A tyrosine on a loop, at the edge of a largely hydrophobic face of β-strands, marked the site on the target, an outer membrane protein beta-barrel domain-containing protein from Prevotellaceae.

Target sequence: MKKLLLTIACMFTGMGAFAQMEGIELGGRLNFSYDRPHLGIGVVGRYHINDHFRPEVTLNFYPKDGKIDPAWDLNANLHYIFDITDRFKLYPLGGIGVIGYDSHTWLGANLGGGLQFNISKNLHLTAETYYQFVDGDARGITNVGLVYVF

Starting minibinder, 75 residues: FSKETKIKMRAITLKVGAVFQAKVLKIIKEFLEKAENADEEEALKLFGEAFEKIEKEFEKAKKTHDELYAKLLSD

Modelled complex:
Amino acid sequence: MKKLLLTIACMFTGMGAFAQMEGIELGGRLNFSYDRPHLGIGVVGRYHINDHFRPEVTLNFYPKDGKIDPAWDLNANLHYIFDITDRFKLYPLGGIGVIGYDSHTWLGANLGGGLQFNISKNLHLTAETYYQFVDGDARGITNVGLVYVF
Amino acid sequence: FSKETKIKMRAITLKVGAVFQAKVLKIIKEFLEKAENADEEEALKLFGEAFEKIEKEFEKAKKTHDELYAKLLSD
Repeated sequence: MKKLLLTIACMFTGMGAFAQMEGIELGGRLNFSYDRPHLGIGVVGRYHINDHFRPEVTLNFYPKDGKIDPAWDLNANLHYIFDITDRFKLYPLGGIGVIGYDSHTWLGANLGGGLQFNISKNLHLTAETYYQFVDGDARGITNVGLVYVF
Repeated sequence: FSKETKIKMRAITLKVGAVFQAKVLKIIKEFLEKAENADEEEALKLFGEAFEKIEKEFEKAKKTHDELYAKLLSD
């Protein structure tokens, strides 16, 4: 009884969240870190404040790869969108990130850019490249992925 | 590692990373040229092909990085 009621409430809440997701984009990406070449997988959320400014939050996980220990990062970046064509957009980005590995965390600053191609009205390809500046060093990131546009 | 060795390792990482970035930009540019007038199904197919090329380029970059690191550390 209680599990069924919770399921129904979650579905009802989810319906309300969909109605409030206007301007939201959700998706996934592959991440290529250059520092100790490391492949990761991540999820991304974006919100359009307006036609130009779009904050983005990403959470990425980089599994163990031979001698390279697992890592993660969490980023909050802001985009400024330039419309190049109806289907193609470019955006500089900047923000902050938290990087974790080996039971340690670091705070970094992000600077770079990205592009977007509208495969359809609701499905956009994304590609981003930026550097994370951490403790006087820099970590290069390139990612490619897809976002669903609500 | 010594400061000099760390600087050389850093230089390898940046060089290999820059080559990979250039390869990715080329692959994406070719995708954009082909996909500009493609419908959704064809654009997704083209993206899948581009993505596979990017994965292969990353594996090459990783191999090159590992080879140059090994060479540096053996000297």

The binder's two helices lay against these strands and the adjoining loops. Each variant was made from, and compared with, the best design so far, called the incumbent. All structures and outcomes here were predicted by computation, and none was measured.

With alanine in place of Leu44, on helix 2, the binder was predicted to bind far worse. Leucine had packed against target Ile119 and Leu123, whereas alanine made no lasting contact, and neighbouring binder Ala43 also lost target Ile119. A methyl group was probably too short to cover this hydrophobic patch.

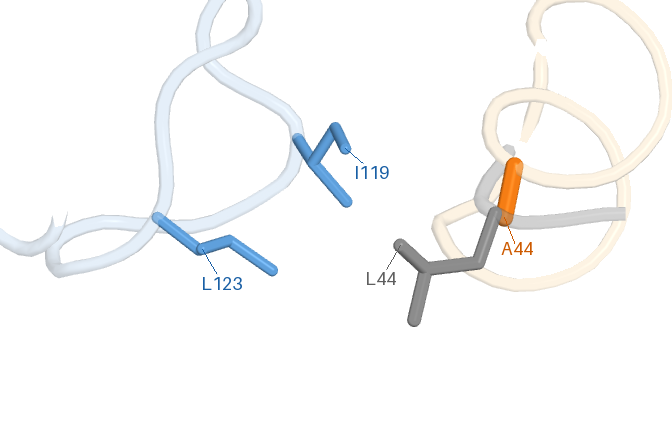
Alanine (new, orange) in place of Leu44 (old, gray), with target Ile119 and Leu123 in blue. Each close-up shows one of several predicted models, with close polar atoms joined by dashes; only those that persist from model to model count as bonds in the text.

The variant with tryptophan in place of Gly17, glutamate in place of Gln21, isoleucine in place of Leu32 and methionine in place of Glu40 was a stronger predicted binder and became the incumbent. On helix 1, tryptophan lay against target Tyr34, which glycine had only grazed, and glutamate hydrogen-bonded to target Tyr34 and Thr142 as well as Thr129. Isoleucine exchanged target Phe88 for Leu125, and methionine exchanged target Ser120 for Leu123. The pose also shifted, and no single mutation could be credited.

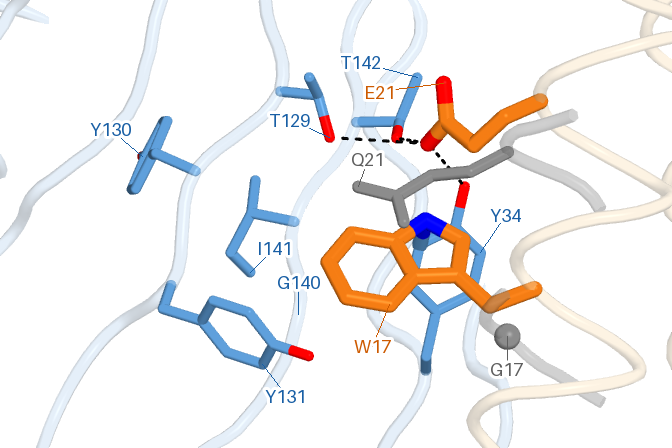
Glutamate in place of Gln21 and tryptophan in place of Gly17, near target Tyr34, Thr129 and Thr142.

Histidine in place of Glu21 made for a worse binder in the prediction. It retained hydrogen bonds to target Tyr34 and Thr142 and packed against both, but lost the bond to target Thr129. The rigid ring may have reached this group of hydroxyls less readily than a flexible glutamate.

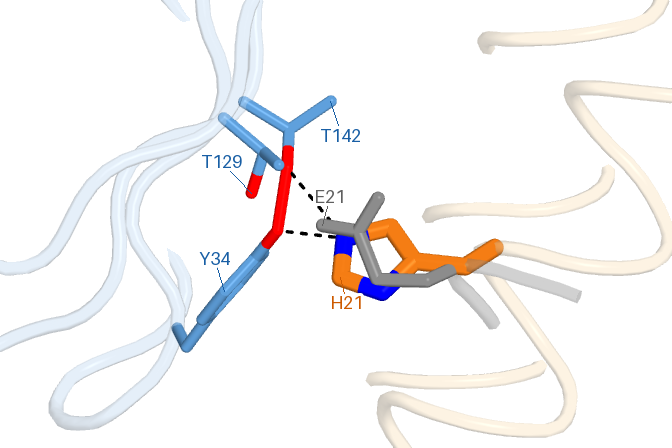
Histidine in place of Glu21, with target Tyr34, Thr129 and Thr142.

Histidine in place of Lys62, on helix 2, greatly worsened modelled binding. Lysine had rested on target Pro37 and formed a salt bridge with target Asp65, while the variant could not be placed reliably. Histidine, shorter and mostly uncharged, was probably unable to maintain that bridge.

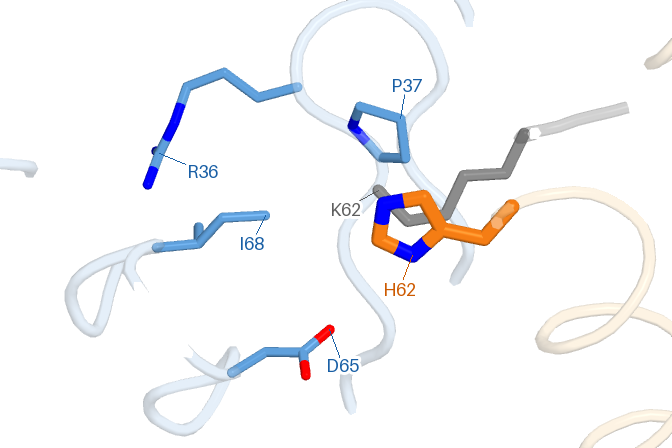
Histidine in place of Lys62, with target Pro37 and Asp65.

The computed effect of leucine in place of Trp17, isoleucine in place of Glu21 and tyrosine in place of Phe31 was strongly unfavorable. No dependable binding mode emerged. The mutations removed an aromatic partner of target Tyr34 and the glutamate's hydrogen bonds, and added a hydroxyl where phenylalanine had met target Ile119 and Leu125. Any of these could have contributed.

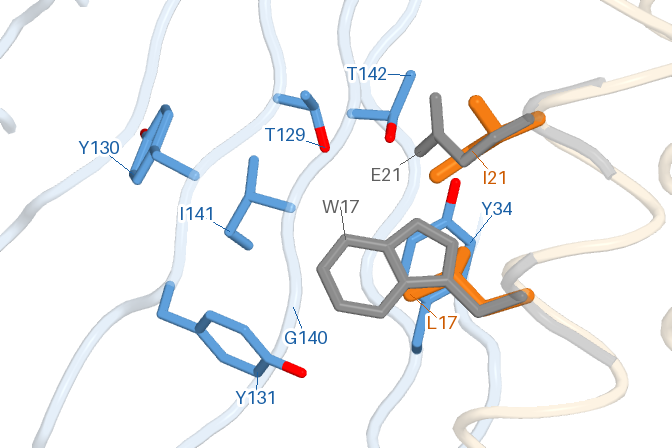
Leucine in place of Trp17 and isoleucine in place of Glu21, overlaid on the earlier pose near target Tyr34, Thr129 and Thr142.

Introducing glycine in place of Phe47 lowered predicted affinity. From helix 2, the ring had covered target Leu125, Val144, Gly145 and Leu146, and glycine held none of them. Binder Phe51 picked up the last two, apparently without making up the loss.

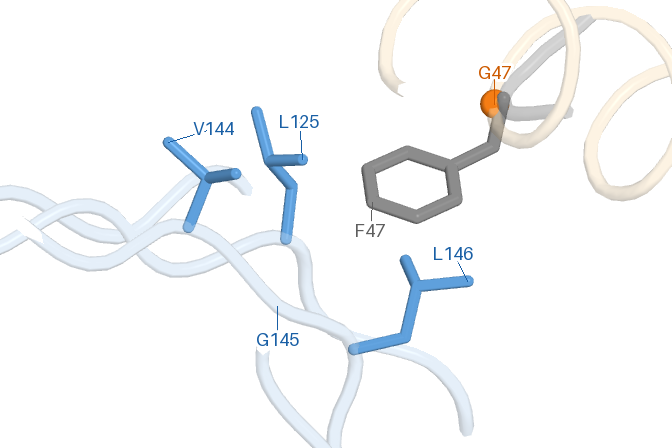
Glycine in place of Phe47, with target Leu125, Val144, Gly145 and Leu146.

With isoleucine in place of Thr13, leucine in place of Phe20 and isoleucine in place of Leu25, all on helix 1, the binder was expected to bind far worse. Phenylalanine had contacted target Phe32 and Tyr34, while the other two residues had only brushed target Tyr34 and Leu115, respectively. The variant's placement was too uncertain to reveal a cause.

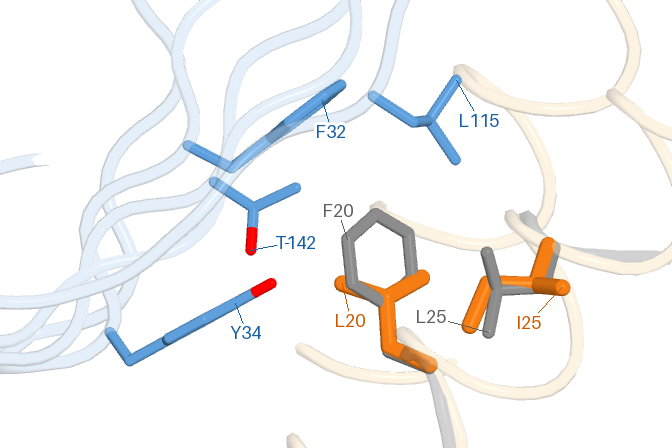
Leucine in place of Phe20 and isoleucine in place of Leu25, overlaid on the earlier pose near target Phe32, Tyr34 and Leu115.

The variant with arginine in place of Glu21 and phenylalanine in place of both Leu25 and Leu44 roughly matched the incumbent in predicted binding and was not retained. Arginine traded the glutamate's hydrogen bonds for one to target Tyr131 and packing against target Tyr34 and Thr129. Binder Phe25 spread over target Leu115, Ala127 and Thr129, and binder Phe44 met target Leu123. Added packing may have offset lost polar contacts.

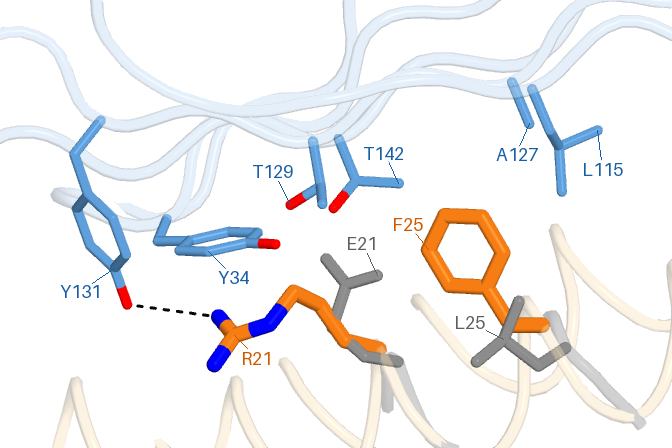
Arginine in place of Glu21 and phenylalanine in place of Leu25, near target Tyr34, Leu115, Thr129 and Tyr131.

Threonine in place of Arg10, leucine in place of Trp17, isoleucine in place of Phe47 and proline in place of Phe51 made for a far worse modelled binder. It had no reliable pose. The mutations removed the charge that paired with target Asp137 and rings that had met target Tyr34, Leu125 and Leu30, and proline may also have disrupted helix 2.

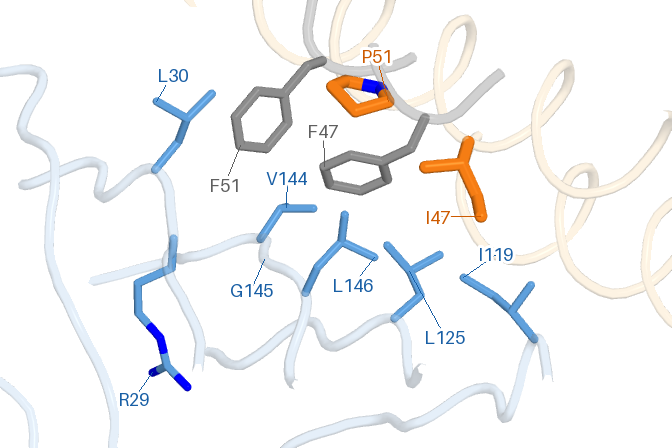
Isoleucine in place of Phe47 and proline in place of Phe51, near target Leu30, Leu125 and Val144.

Asparagine in place of Thr13, glutamate in place of Met40 and glutamine in place of His65 together improved predicted binding and were carried forward. Asparagine turned a glancing contact into a hydrogen bond to the backbone of target Tyr34. The restored glutamate hydrogen-bonded to target Ser120 while keeping methionine's contact with target Leu123, and glutamine loosened the contact with target Pro37. The new hydrogen bonds plausibly helped, although neither was tested alone.

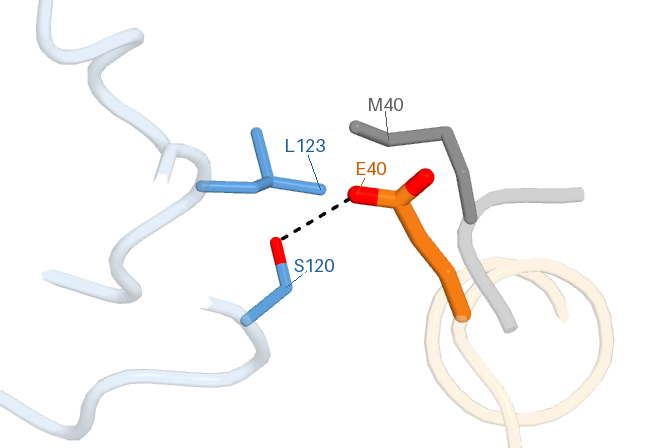
Glutamate in place of Met40, with target Ser120 and Leu123.

The computed effect of leucine in place of Ile32, a return to the starting residue on helix 1, was strongly unfavorable. Both isomers packed against target Phe88 and Phe117, so the contacts did not explain the difference.

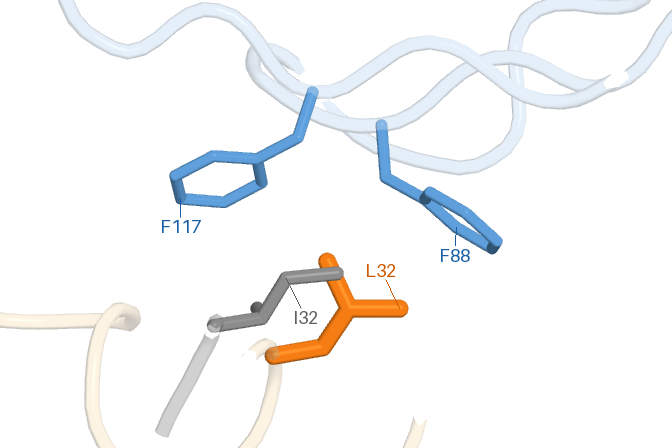
Leucine in place of Ile32, with target Phe88 and Phe117.

Introducing leucine in place of Trp17 by itself lowered predicted affinity. Leucine still touched target Tyr34 and exchanged target Pro37 for Tyr131, but binder Asn13 and Glu21 both lost their hydrogen bonds to target Tyr34. The broad indole may have helped position that loop for its other partners.

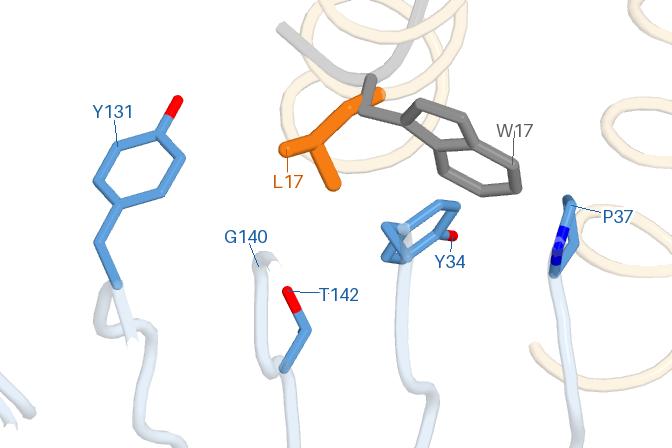
Leucine in place of Trp17, with target Tyr34, Pro37 and Tyr131.

With leucine in place of Trp17, isoleucine in place of both Glu21 and Phe51, and proline in place of Glu40, the binder was predicted to bind far worse. No credible complex was obtained. The variant lacked the side chains that had hydrogen-bonded to target Tyr34, Thr129 and Ser120, and the ring that had covered target Leu30 and Val144. Only the leucine had been tried alone, and its smaller penalty suggested that the others added to the loss.

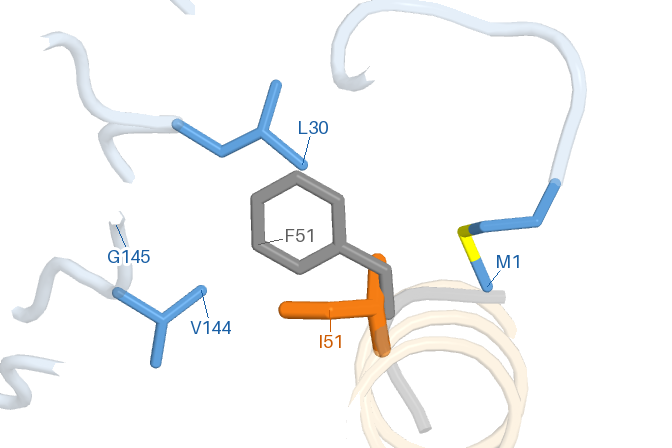
Isoleucine in place of Phe51, with target Leu30 and Val144.

The variant with asparagine in place of Phe20 was a stronger predicted binder and became the incumbent. Phenylalanine had packed against target Phe32, Tyr34 and Thr142, whereas asparagine engaged only the tyrosine, by both packing and a hydrogen bond. Binder Asn13 and Val16 also settled against it, although binder Glu21 lost its bond there, and the backbone partner of binder Asn13 switched to target Ala138. A smaller, polar side chain may have let helix 1 fit more closely around the tyrosine.

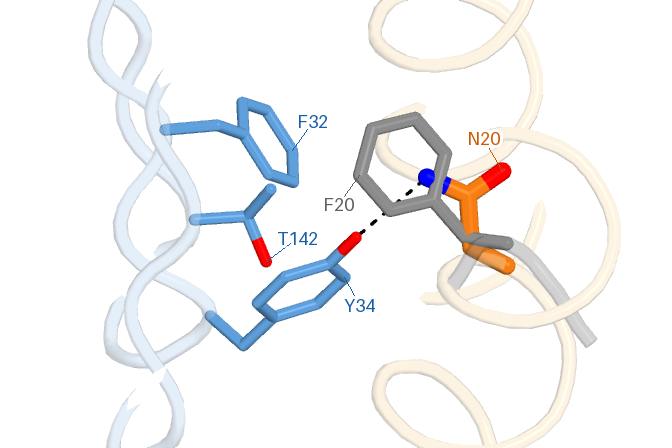
Asparagine in place of Phe20, with target Phe32, Tyr34 and Thr142.

Leucine in place of Arg10, asparagine in place of Phe31 and alanine in place of Asp66 made for a worse modelled binder. Leucine touched target Ala138 but gave up the salt bridge to target Asp137 and a hydrogen bond to the backbone of target Gly136. Asparagine left target Phe117, Ile119 and Leu125, which binder Phe47 and Phe51 took over at the expense of other contacts. The aspartate had been peripheral, so the first two mutations were the likelier causes.

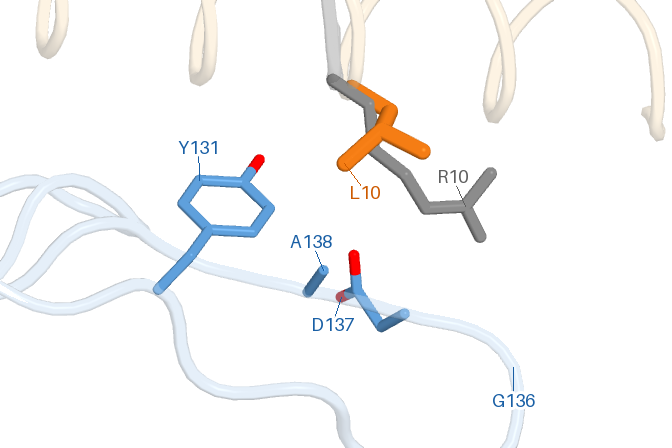
Leucine in place of Arg10, with target Gly136, Asp137 and Ala138.

Phenylalanine in place of Val16, isoleucine in place of Ala35 and glutamate in place of Gly48 worsened predicted binding. Phenylalanine stayed on target Tyr34, isoleucine reached target Ile119 in addition to Phe117, and binder position 48 remained without a lasting contact. Elsewhere, hydrogen bonds to target Ala138 and Arg87 disappeared and binder Phe31 lost target Phe117, perhaps because the added bulk displaced helix 1.

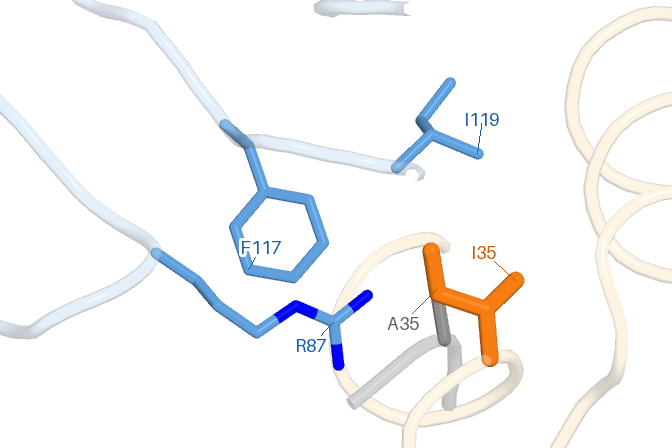
Isoleucine in place of Ala35, with target Arg87, Phe117 and Ile119.

The computed effect of aspartate in place of Glu59, threonine in place of Lys62 and arginine in place of Gln65 was strongly unfavorable. Threonine and arginine both stayed against target Pro37, but lost, respectively, the salt bridge to target Asp65 and the hydrogen bond to the backbone of target Tyr34. Aspartate gave up only a faint contact with target Leu39. The earlier histidine variant at binder position 62 made the missing lysine a likely contributor.

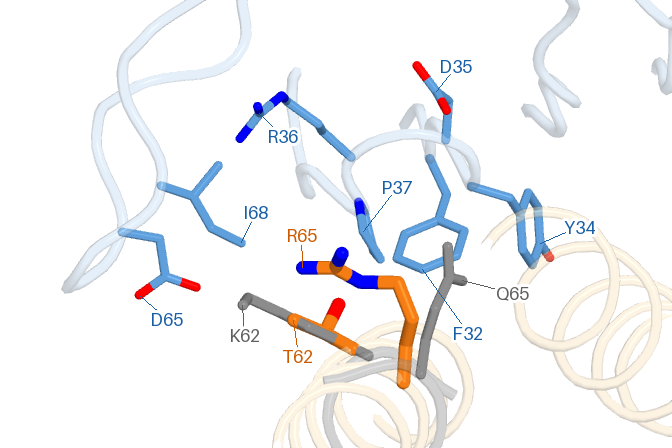
Arginine in place of Gln65 and threonine in place of Lys62, near target Tyr34, Pro37 and Asp65.

The best design overall was the variant that introduced Asn20. It differed from the start at binder Asn13, Trp17, Asn20, Glu21, Ile32 and Gln65, and was predicted to bind far better, with a confidently modelled interface.

Final sequence: FSKETKIKMRAINLKVWAVNEAKVLKIIKEFIEKAENADEEEALKLFGEAFEKIEKEFEKAKKTQDELYAKLLSD

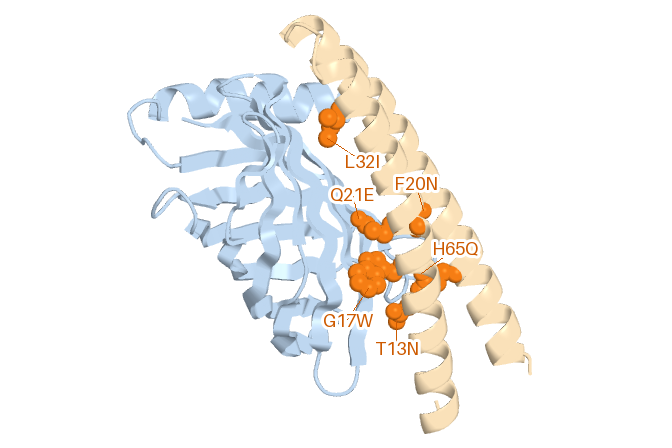
The final complex, with the target pale blue, the binder pale orange and side chains that differ from the start as orange spheres.

Around target Tyr34, the predictions favored one large aromatic side chain among polar partners. In the final design, binder Trp17 packed against target Tyr34, Tyr130, Tyr131 and Gly140, while binder Asn13, Asn20, Glu21 and Gln65 hydrogen-bonded to nearby hydroxyls and loop backbone. Over the strands, they favored substantial hydrophobic side chains at binder Phe31, Ile32, Leu44, Phe47 and Phe51, with single mutations supporting positions 32, 44 and 47. Binder Phe58 also packed there but was never varied. They further favored long, positive side chains facing the loop aspartates: binder Lys62 for target Asp65 and, less certainly, binder Arg10 for target Asp137.

The predictions argued against truncating the hydrophobic residues, replacing the lysine, or placing leucine at binder position 17 or 32 or histidine at 21. Prolines in helix 2 also fared poorly, though they were tried only alongside other mutations. Greater bulk was not a general advantage, since asparagine was preferred to phenylalanine at binder position 20, where it could hydrogen-bond to the target's loop tyrosine.